# A nanobody against a helix-turn-helix surface

A polar protein surface poses a chemical problem: its amides and charges are already well served by water, and a binder must repay them for the water it displaces. The site considered here, on an HTH cro/C1-type domain-containing protein, mixes such groups with small nonpolar patches on its helices and loops. Every structure and binding effect described below is inferred by computation, not observed in an experiment.

Target sequence: MPRSTGSPPWVVDNRRRVGEQIRAARLRAQLTQEAVANRCEMERPNYVRIERGQASATLDTLFLIANALGVPLADLVR

Starting nanobody: QVQLQESGGGLVQPGGSLRLSCAASGSISSLSLIGWYRQAPGKQREQVATISSSGKLYYADSVKGRFTISRDNAKNTVYLQMNSLKPEDTAVYYCNAWKRGPYGVGTDSWGQGTQVTVSS

The two are predicted to dock like this:
Amino acid sequence: MPRSTGSPPWVVDNRRRVGEQIRAARLRAQLTQEAVANRCEMERPNYVRIERGQASATLDTLFLIANALGVPLADLVR
Amino acid sequence: QVQLQESGGGLVQPGGSLRLSCAASGSISSLSLIGWYRQAPGKQREQVATISSSGKLYYADSVKGRFTISRDNAKNTVYLQMNSLKPEDTAVYYCNAWKRGPYGVGTDSWGQGTQVTVSS
């Protein structure tokens, strides 16, 4: 499937904000990126890109991350 | 919610060995992950070794070949055999049990920690 032009800036800004909220929740849980990736059964670099807003995570992936962090997904995307 | 109690920490010389134990108050066979984390002063708590419910093992790169995690489901106990210990292994070691939640919210249980000090 051809991708349209890149995501609009406001979407990219929100993706980065969500990534920052994921990082904040991870730090409150006192987990490393490696630990969260292990819980999600994903490769650490793929998890790190999500935290940095450099990857567009699927809904399923966001639920896995929320489960790994012990928080509702709503807390990560507000 | 499972309660966890660590034991086996102590002072050991470089190159020495210790075996940590983690006794759980309930069944460990149904947990999604169980294992060991450590935290040195001024550092973030890091994952050391875990076992999943299916038996999949994780080891941090810094401990591969030196540490071995194992479990005894009948005794609800997890062990960490630590060989060839180095000063950089000095930390408080925590047992952790994590269970994936059915509604997208997982549950953690942490032990109180046991100190391992590797020093000449």

Residues are numbered sequentially along each chain, without an antibody numbering scheme. All swaps are in the binder, and each design is built on and compared with the baseline, the best design so far.

## CDR1 and CDR3 at the target's helices

The first design is L33Q/V105N. Binder L33, in CDR1, rests against target R39, while V105, in CDR3, covers the target's G70, V71 and P72. The variant is predicted to bind about as tightly as the baseline, which stays in place. Q33 only grazes target N38 and R39, and N105 makes faint contact with target N67, G70 and V71. Close nonpolar packing at these two positions thus appears dispensable.

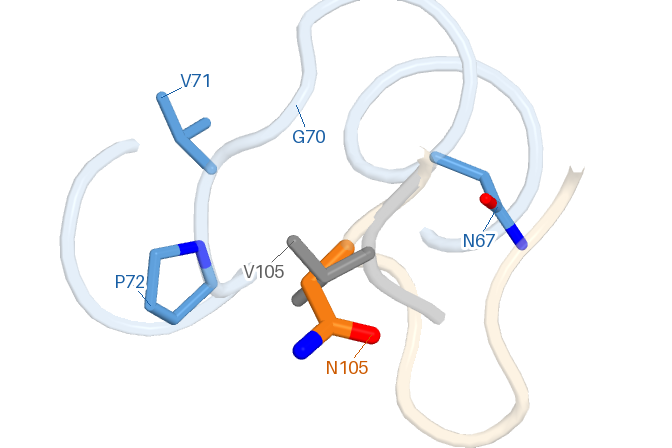
V105N beside target N67, G70, V71 and P72, with the old side chain gray, the new one orange and target residues blue. Dashes in these pictures mark polar contacts in a single prediction; the text goes by what most predictions agree on, which may be fewer bonds.

G106R/D108L alters two CDR3 residues. G106 hydrogen-bonds through its backbone to target N67, and D108 forms a salt bridge with target R39. The swaps make predicted binding far weaker. No reliable bound arrangement emerges. Leucine cannot pair with a charge, and arginine may crowd the loop, so either could be responsible.

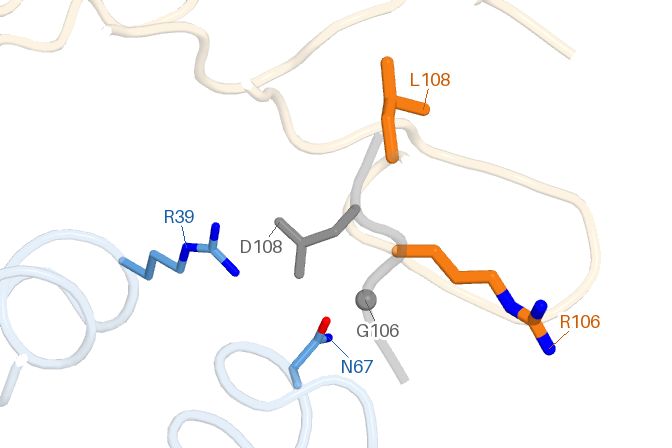
G106R/D108L laid onto the earlier design's pose, with target R39 and N67.

L33Q/G101Q changes the leucine against target R39 and a CDR3 glycine whose backbone hydrogen-bonds to target N67. Applied to this binder, the pair is predicted to be roughly neutral, and it is not kept. Q33 again skims target N38 and R39. Q101 preserves the backbone bond, which needs no particular side chain, although binder G104 loses its own bond to N67.

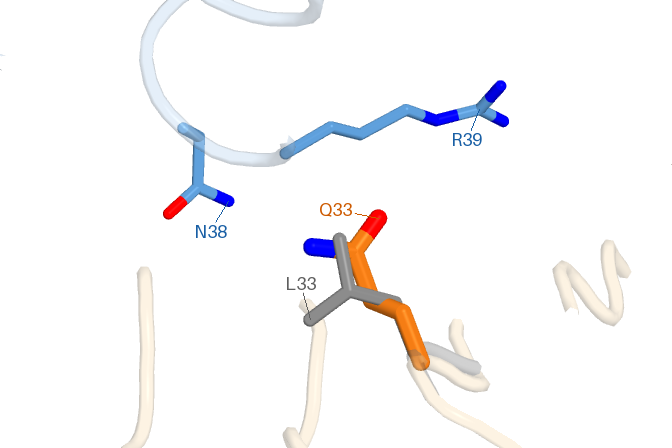
L33Q next to target N38 and R39.

## The CDR2 flank and the pocket around target R39

T50L/Y58F removes two hydroxyl groups from CDR2. T50 hydrogen-bonds to target N38, and Y58 lies against target E34 and N38. The modelled complex is far less tight than the baseline's. L50 has no lasting target contact, and F58 touches only N38. Depriving that amide of a polar partner is a plausible cost, though the two swaps are not separated.

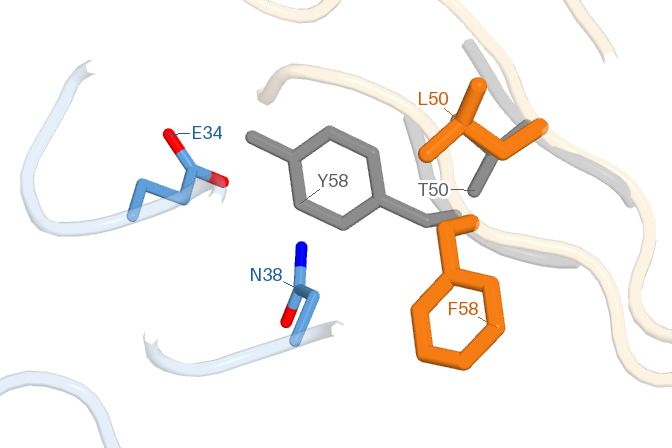
T50L and Y58F near target E34 and N38.

L33Y/R100Y introduces two aromatic rings. L33 contacts target R39, while R100, in CDR3, hydrogen-bonds to the backbone of R39 and leans on target N67. The swaps make computed binding much weaker. The binder finds no dependable placement, perhaps because tyrosine cannot reproduce arginine's long, flexible reach, or because two rings crowd this region.

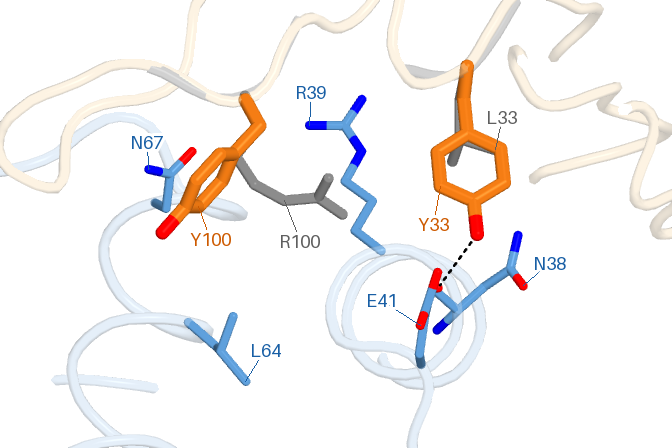
L33Y and R100Y among target N38, R39, E41, L64 and N67.

Y58S/D108E shrinks the side chain against target E34 and N38 and lengthens the acid paired with target R39. The combination is predicted to be highly detrimental to binding. Its bound geometry is uncertain. Glutamate keeps the charge, so the salt bridge may depend on aspartate's exact length, but serine could also account for the loss.

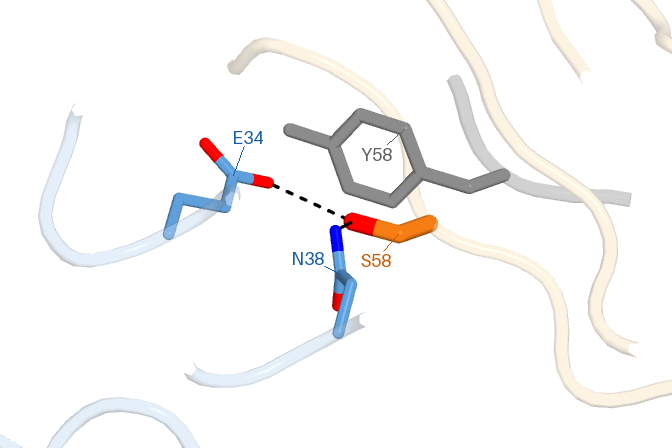
Y58S beside target E34 and N38.

Y58R/D108Y changes the same tyrosine at target E34 and N38 and the same partner of target R39. This variant is expected to bind far less tightly than the baseline. Again, no trustworthy complex is obtained. Arginine could in principle pair with E34, but any such benefit seems insufficient when a bulky, neutral ring replaces D108.

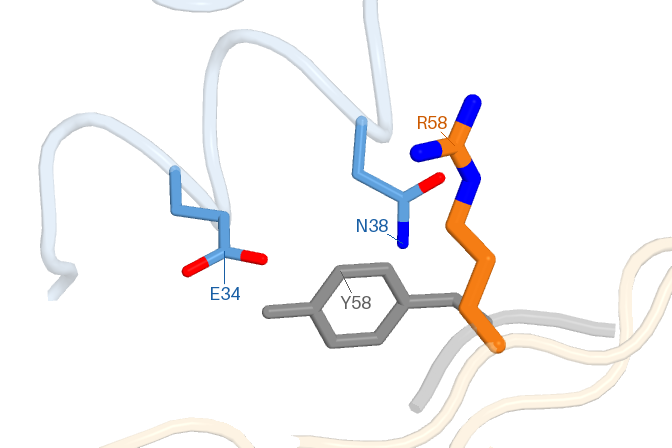
Y58R beside target E34 and N38.

Y58W/D108S puts a larger ring at the contact with target E34 and N38 and a small alcohol in place of the salt-bridging acid. These swaps make predicted binding weaker. W58 retains both contacts and S108 hydrogen-bonds to target R39, but binder L33 leaves R39 and binder Y37 leaves target L31. A neutral hydrogen bond probably replaces the charge pair only in part.

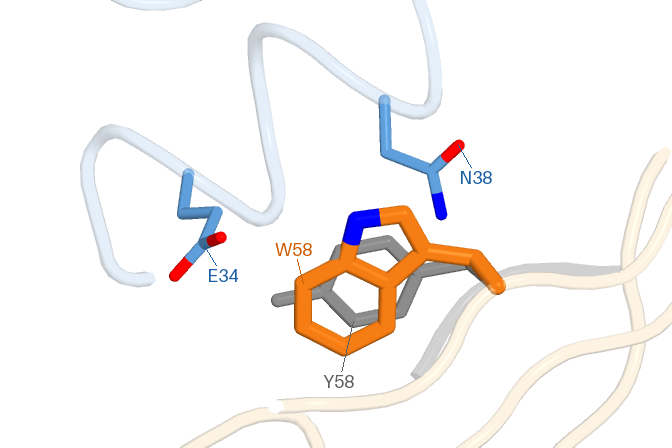
Y58W beside target E34 and N38.

L33T/V105Y shortens the residue on target R39 and enlarges the one over target G70, V71 and P72. The pair is predicted to be detrimental to binding. T33 has no persistent contact, and Y105 touches V71 and P72. Binder Q47 also loses its packing against target N38, and T50 its hydrogen bond there. Since weaker contacts at 33 and 105 are tolerated in the first design, this disturbance at N38 may matter more.

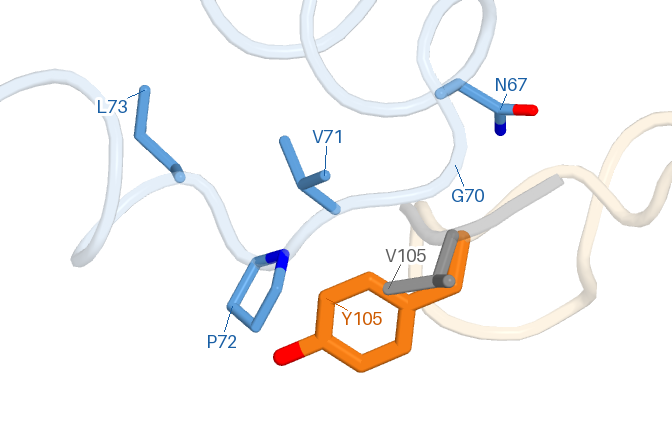
V105Y at the target's N67, G70, V71, P72 and L73.

Y58V/G101Q replaces the ring against target E34 and N38 and the glycine bonded to target N67. The variant is predicted to bind more tightly, and it becomes the baseline. V58 contacts only N38, Q101 keeps the backbone bond, and binder G104 loses its bond to N67. These contacts do not explain the gain. G101Q is neutral alongside L33Q, which hints at a contribution from valine without proving one.

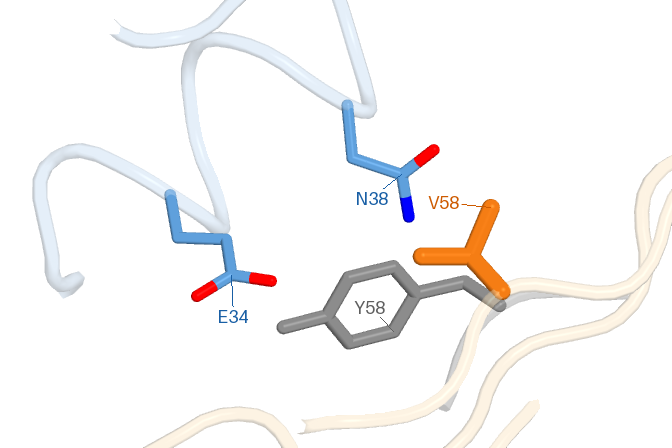
Y58V beside target E34 and N38.

## The polar centre and its rim

T50S/R100I changes the hydrogen-bond partners of target N38 and of the target R39 backbone. The swaps make modelled binding weaker. S50 still bonds to N38, whereas I100 loses the bond to R39 and merely brushes target N67, on which arginine rests. Isoleucine has no side-chain donor, making it the likelier cause.

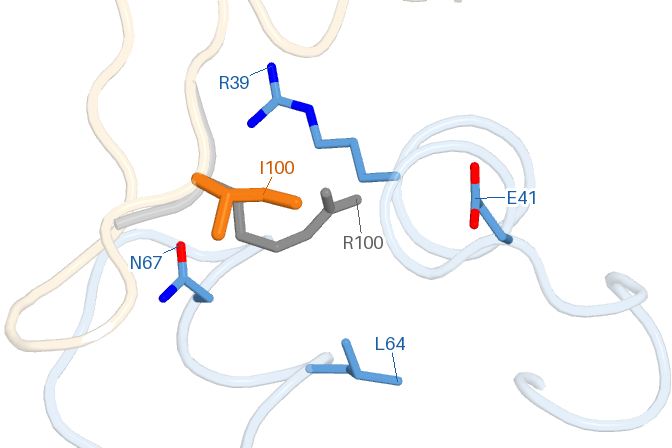
R100I among target R39, E41, L64 and N67.

L33D/G104Q alters L33, which now lies against both target N38 and R39, and G104, which lightly touches target N67. The pair is predicted to be strongly detrimental. Q104 gains a backbone bond to N67, but D33 hardly reaches R39 despite its opposite charge. In the framework, Q44 loses contact with target T32, R45 its bond to the target Q30 backbone, and Q47 its packing against N38. The whole binder may have shifted.

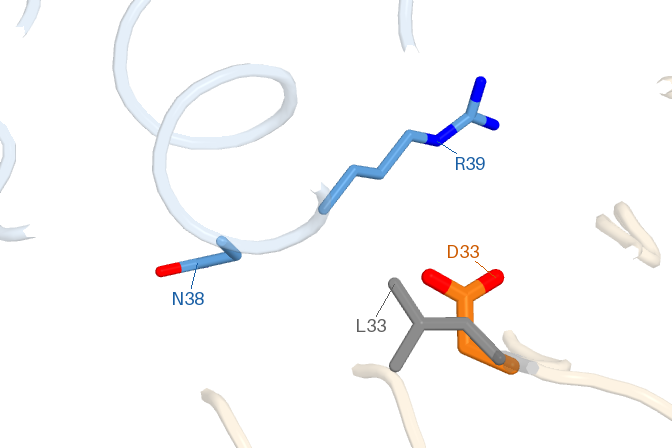
L33D next to target N38 and R39.

L31F/S54K changes the binder's L31 in CDR1 and S54 in CDR2, neither of which has a lasting target contact. The computed complex is tighter than the baseline's, so both swaps are carried forward. F31 and K54 also make no sustained contact. An effect on loop shape or overall charge is possible, but the interface offers no explanation.

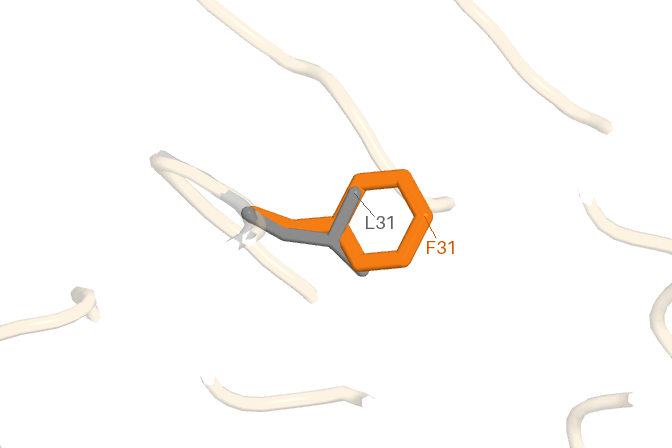
L31F in the binder, with no target residue close enough to be drawn.

L33M/V58Y replaces the leucine on target N38 and R39 and restores tyrosine where valine touches N38. The swaps make predicted binding weaker. M33 keeps both contacts, Y58 touches N38 and hydrogen-bonds to target E34, and binder Y37 regains target L31. However, binder G106 loses its backbone-to-backbone bond with target N67, which may outweigh these additions.

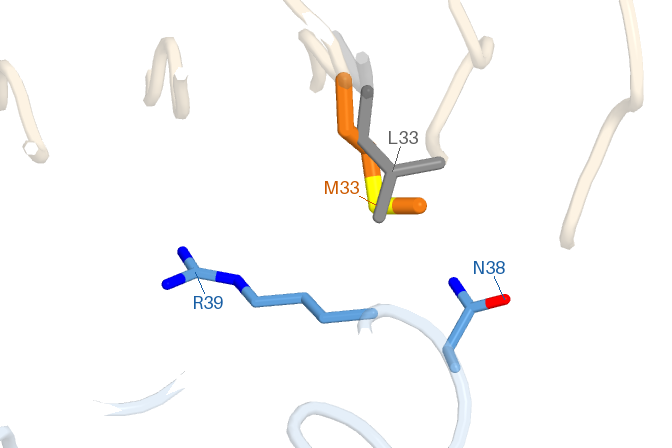
L33M next to target N38 and R39.

L57I/Y103T alters one residue in CDR2 and one in CDR3, both without regular target contact. Applied to this binder, the pair is predicted to be beneficial, and it joins the baseline. Neither new residue engages the target, but binder Y37 gains a hydrogen bond to target R39, and G104 recovers its backbone bond with target N67. The β-branched side chains may help by settling their neighbours into position.

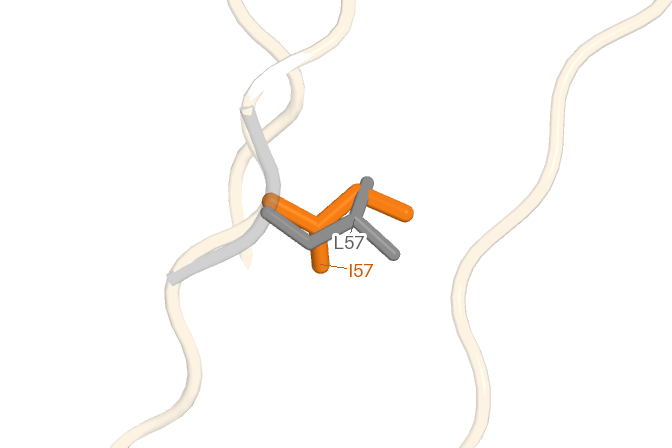
L57I in the binder, with no target residue close enough to be drawn.

## CDR3 between target R39 and N67

V58Y/R100F changes the valine on target N38 and the arginine that spans the target's R39 backbone and N67. The variant is expected to bind less tightly than the baseline. Y58 again touches N38 and bonds to target E34, while F100 rests on N67 but cannot bond to R39. Every replacement of R100 accompanies a predicted loss, suggesting that its guanidinium group matters.

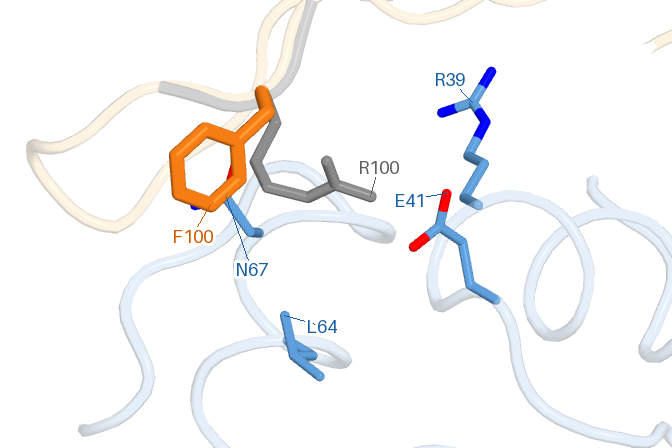
R100F among target R39, E41, L64 and N67.

W98D/Q101R replaces the tryptophan lying against target R39 and A68 and the glutamine whose backbone bonds to target N67. The swaps make computed binding far weaker. No credible docked structure results. Aspartate could complement R39 in charge but lacks the indole's broad surface, a likely loss, although R101 may contribute too.

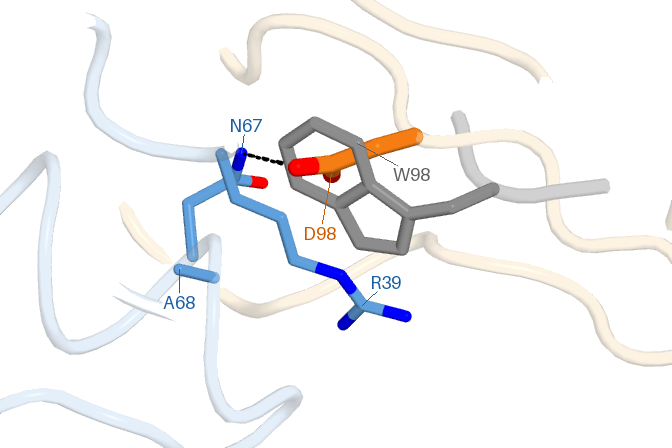
W98D near target R39, N67 and A68.

N96S/G104D changes a CDR3 asparagine that only just reaches target R39 and the glycine bonded to the target N67 backbone. The pair is predicted to be severely detrimental. S96 remains marginal. D104 keeps the backbone bond, contacts target F63 and P72, and bonds to the target L73 backbone, while binder Y37 loses its bond to R39. Placing a charge among nonpolar residues may be costly, and the poor result with Q104 suggests that the loop also needs glycine's flexibility.

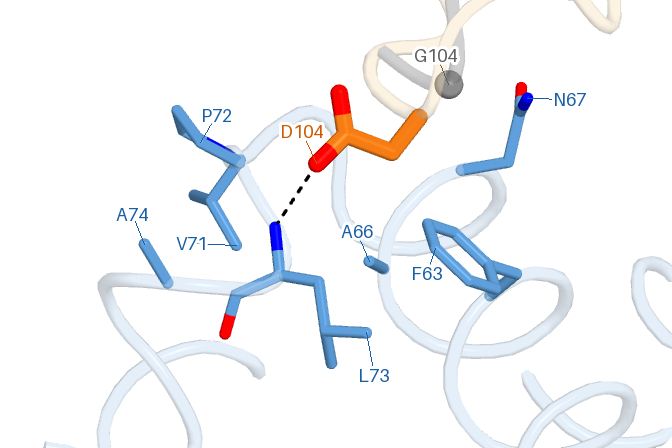
G104D among target F63, N67, P72, L73 and their neighbours.

S29A/Q101G alters a CDR1 serine with no stable target contact and restores glycine at the backbone bond to target N67. The modelled complex is less tight than the baseline's. A29 stays uninvolved and G101 keeps the bond, but binder L33 loses target N38, Y37 its bond to target R39, and R100 its contact with N67. Glutamine may restrain CDR3 usefully, though S29A is not excluded as the cause.

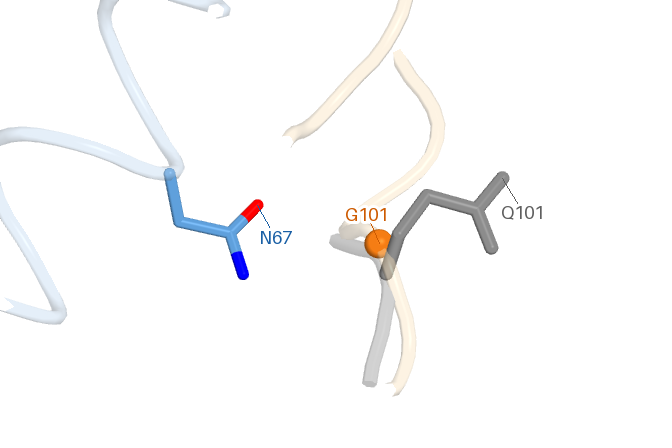
Q101G beside target N67.

## The whole interface

The best design carries L31F/S54K/L57I/Y58V/G101Q/Y103T. It is predicted to bind far better than the starting nanobody, and its interface is modelled with confidence.

Final nanobody: QVQLQESGGGLVQPGGSLRLSCAASGSISSFSLIGWYRQAPGKQREQVATISSKGKIVYADSVKGRFTISRDNAKNTVYLQMNSLKPEDTAVYYCNAWKRQPTGVGTDSWGQGTQVTVSS

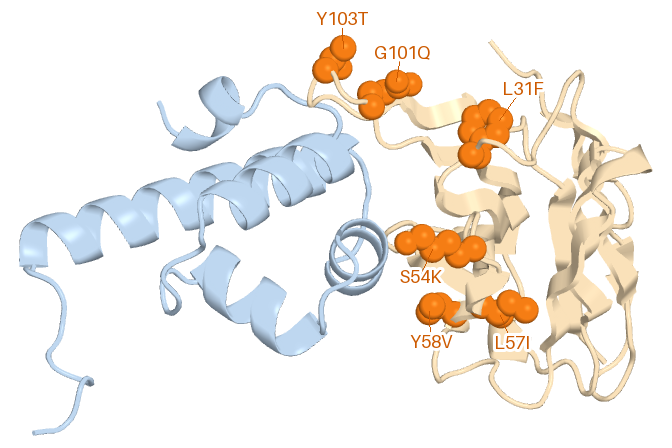
The final complex, with the target pale blue, the binder pale orange and side chains that differ from the start as orange spheres.

The predictions favor an interface built around target R39, N38 and N67. For R39, the binder supplies a short acid at D108, a broad ring at W98, a hydroxyl at Y37 and the long donor R100, which reaches its backbone. N38 takes polar partners at Q47 and T50, with modest nonpolar cover from L33 and V58. N67 is held largely by the CDR3 backbone at Q101, G104 and G106, and both glycines are best retained. At the edges, V105 covers the target's G70 to P72, while framework Q44 and R45 meet the target's A29 to T32.

Since swaps are made in pairs, advice on any single position remains an inference. The predictions disfavor replacing D108, R100 or W98, removing the hydroxyl at 50, and adding bulk or charge at 104 and 106. Extra contacts, such as tyrosine's bond to target E34, do not guarantee a gain. The favored swaps leave the central polar contacts in place, and most lie just outside the interface, where they may help position the loops.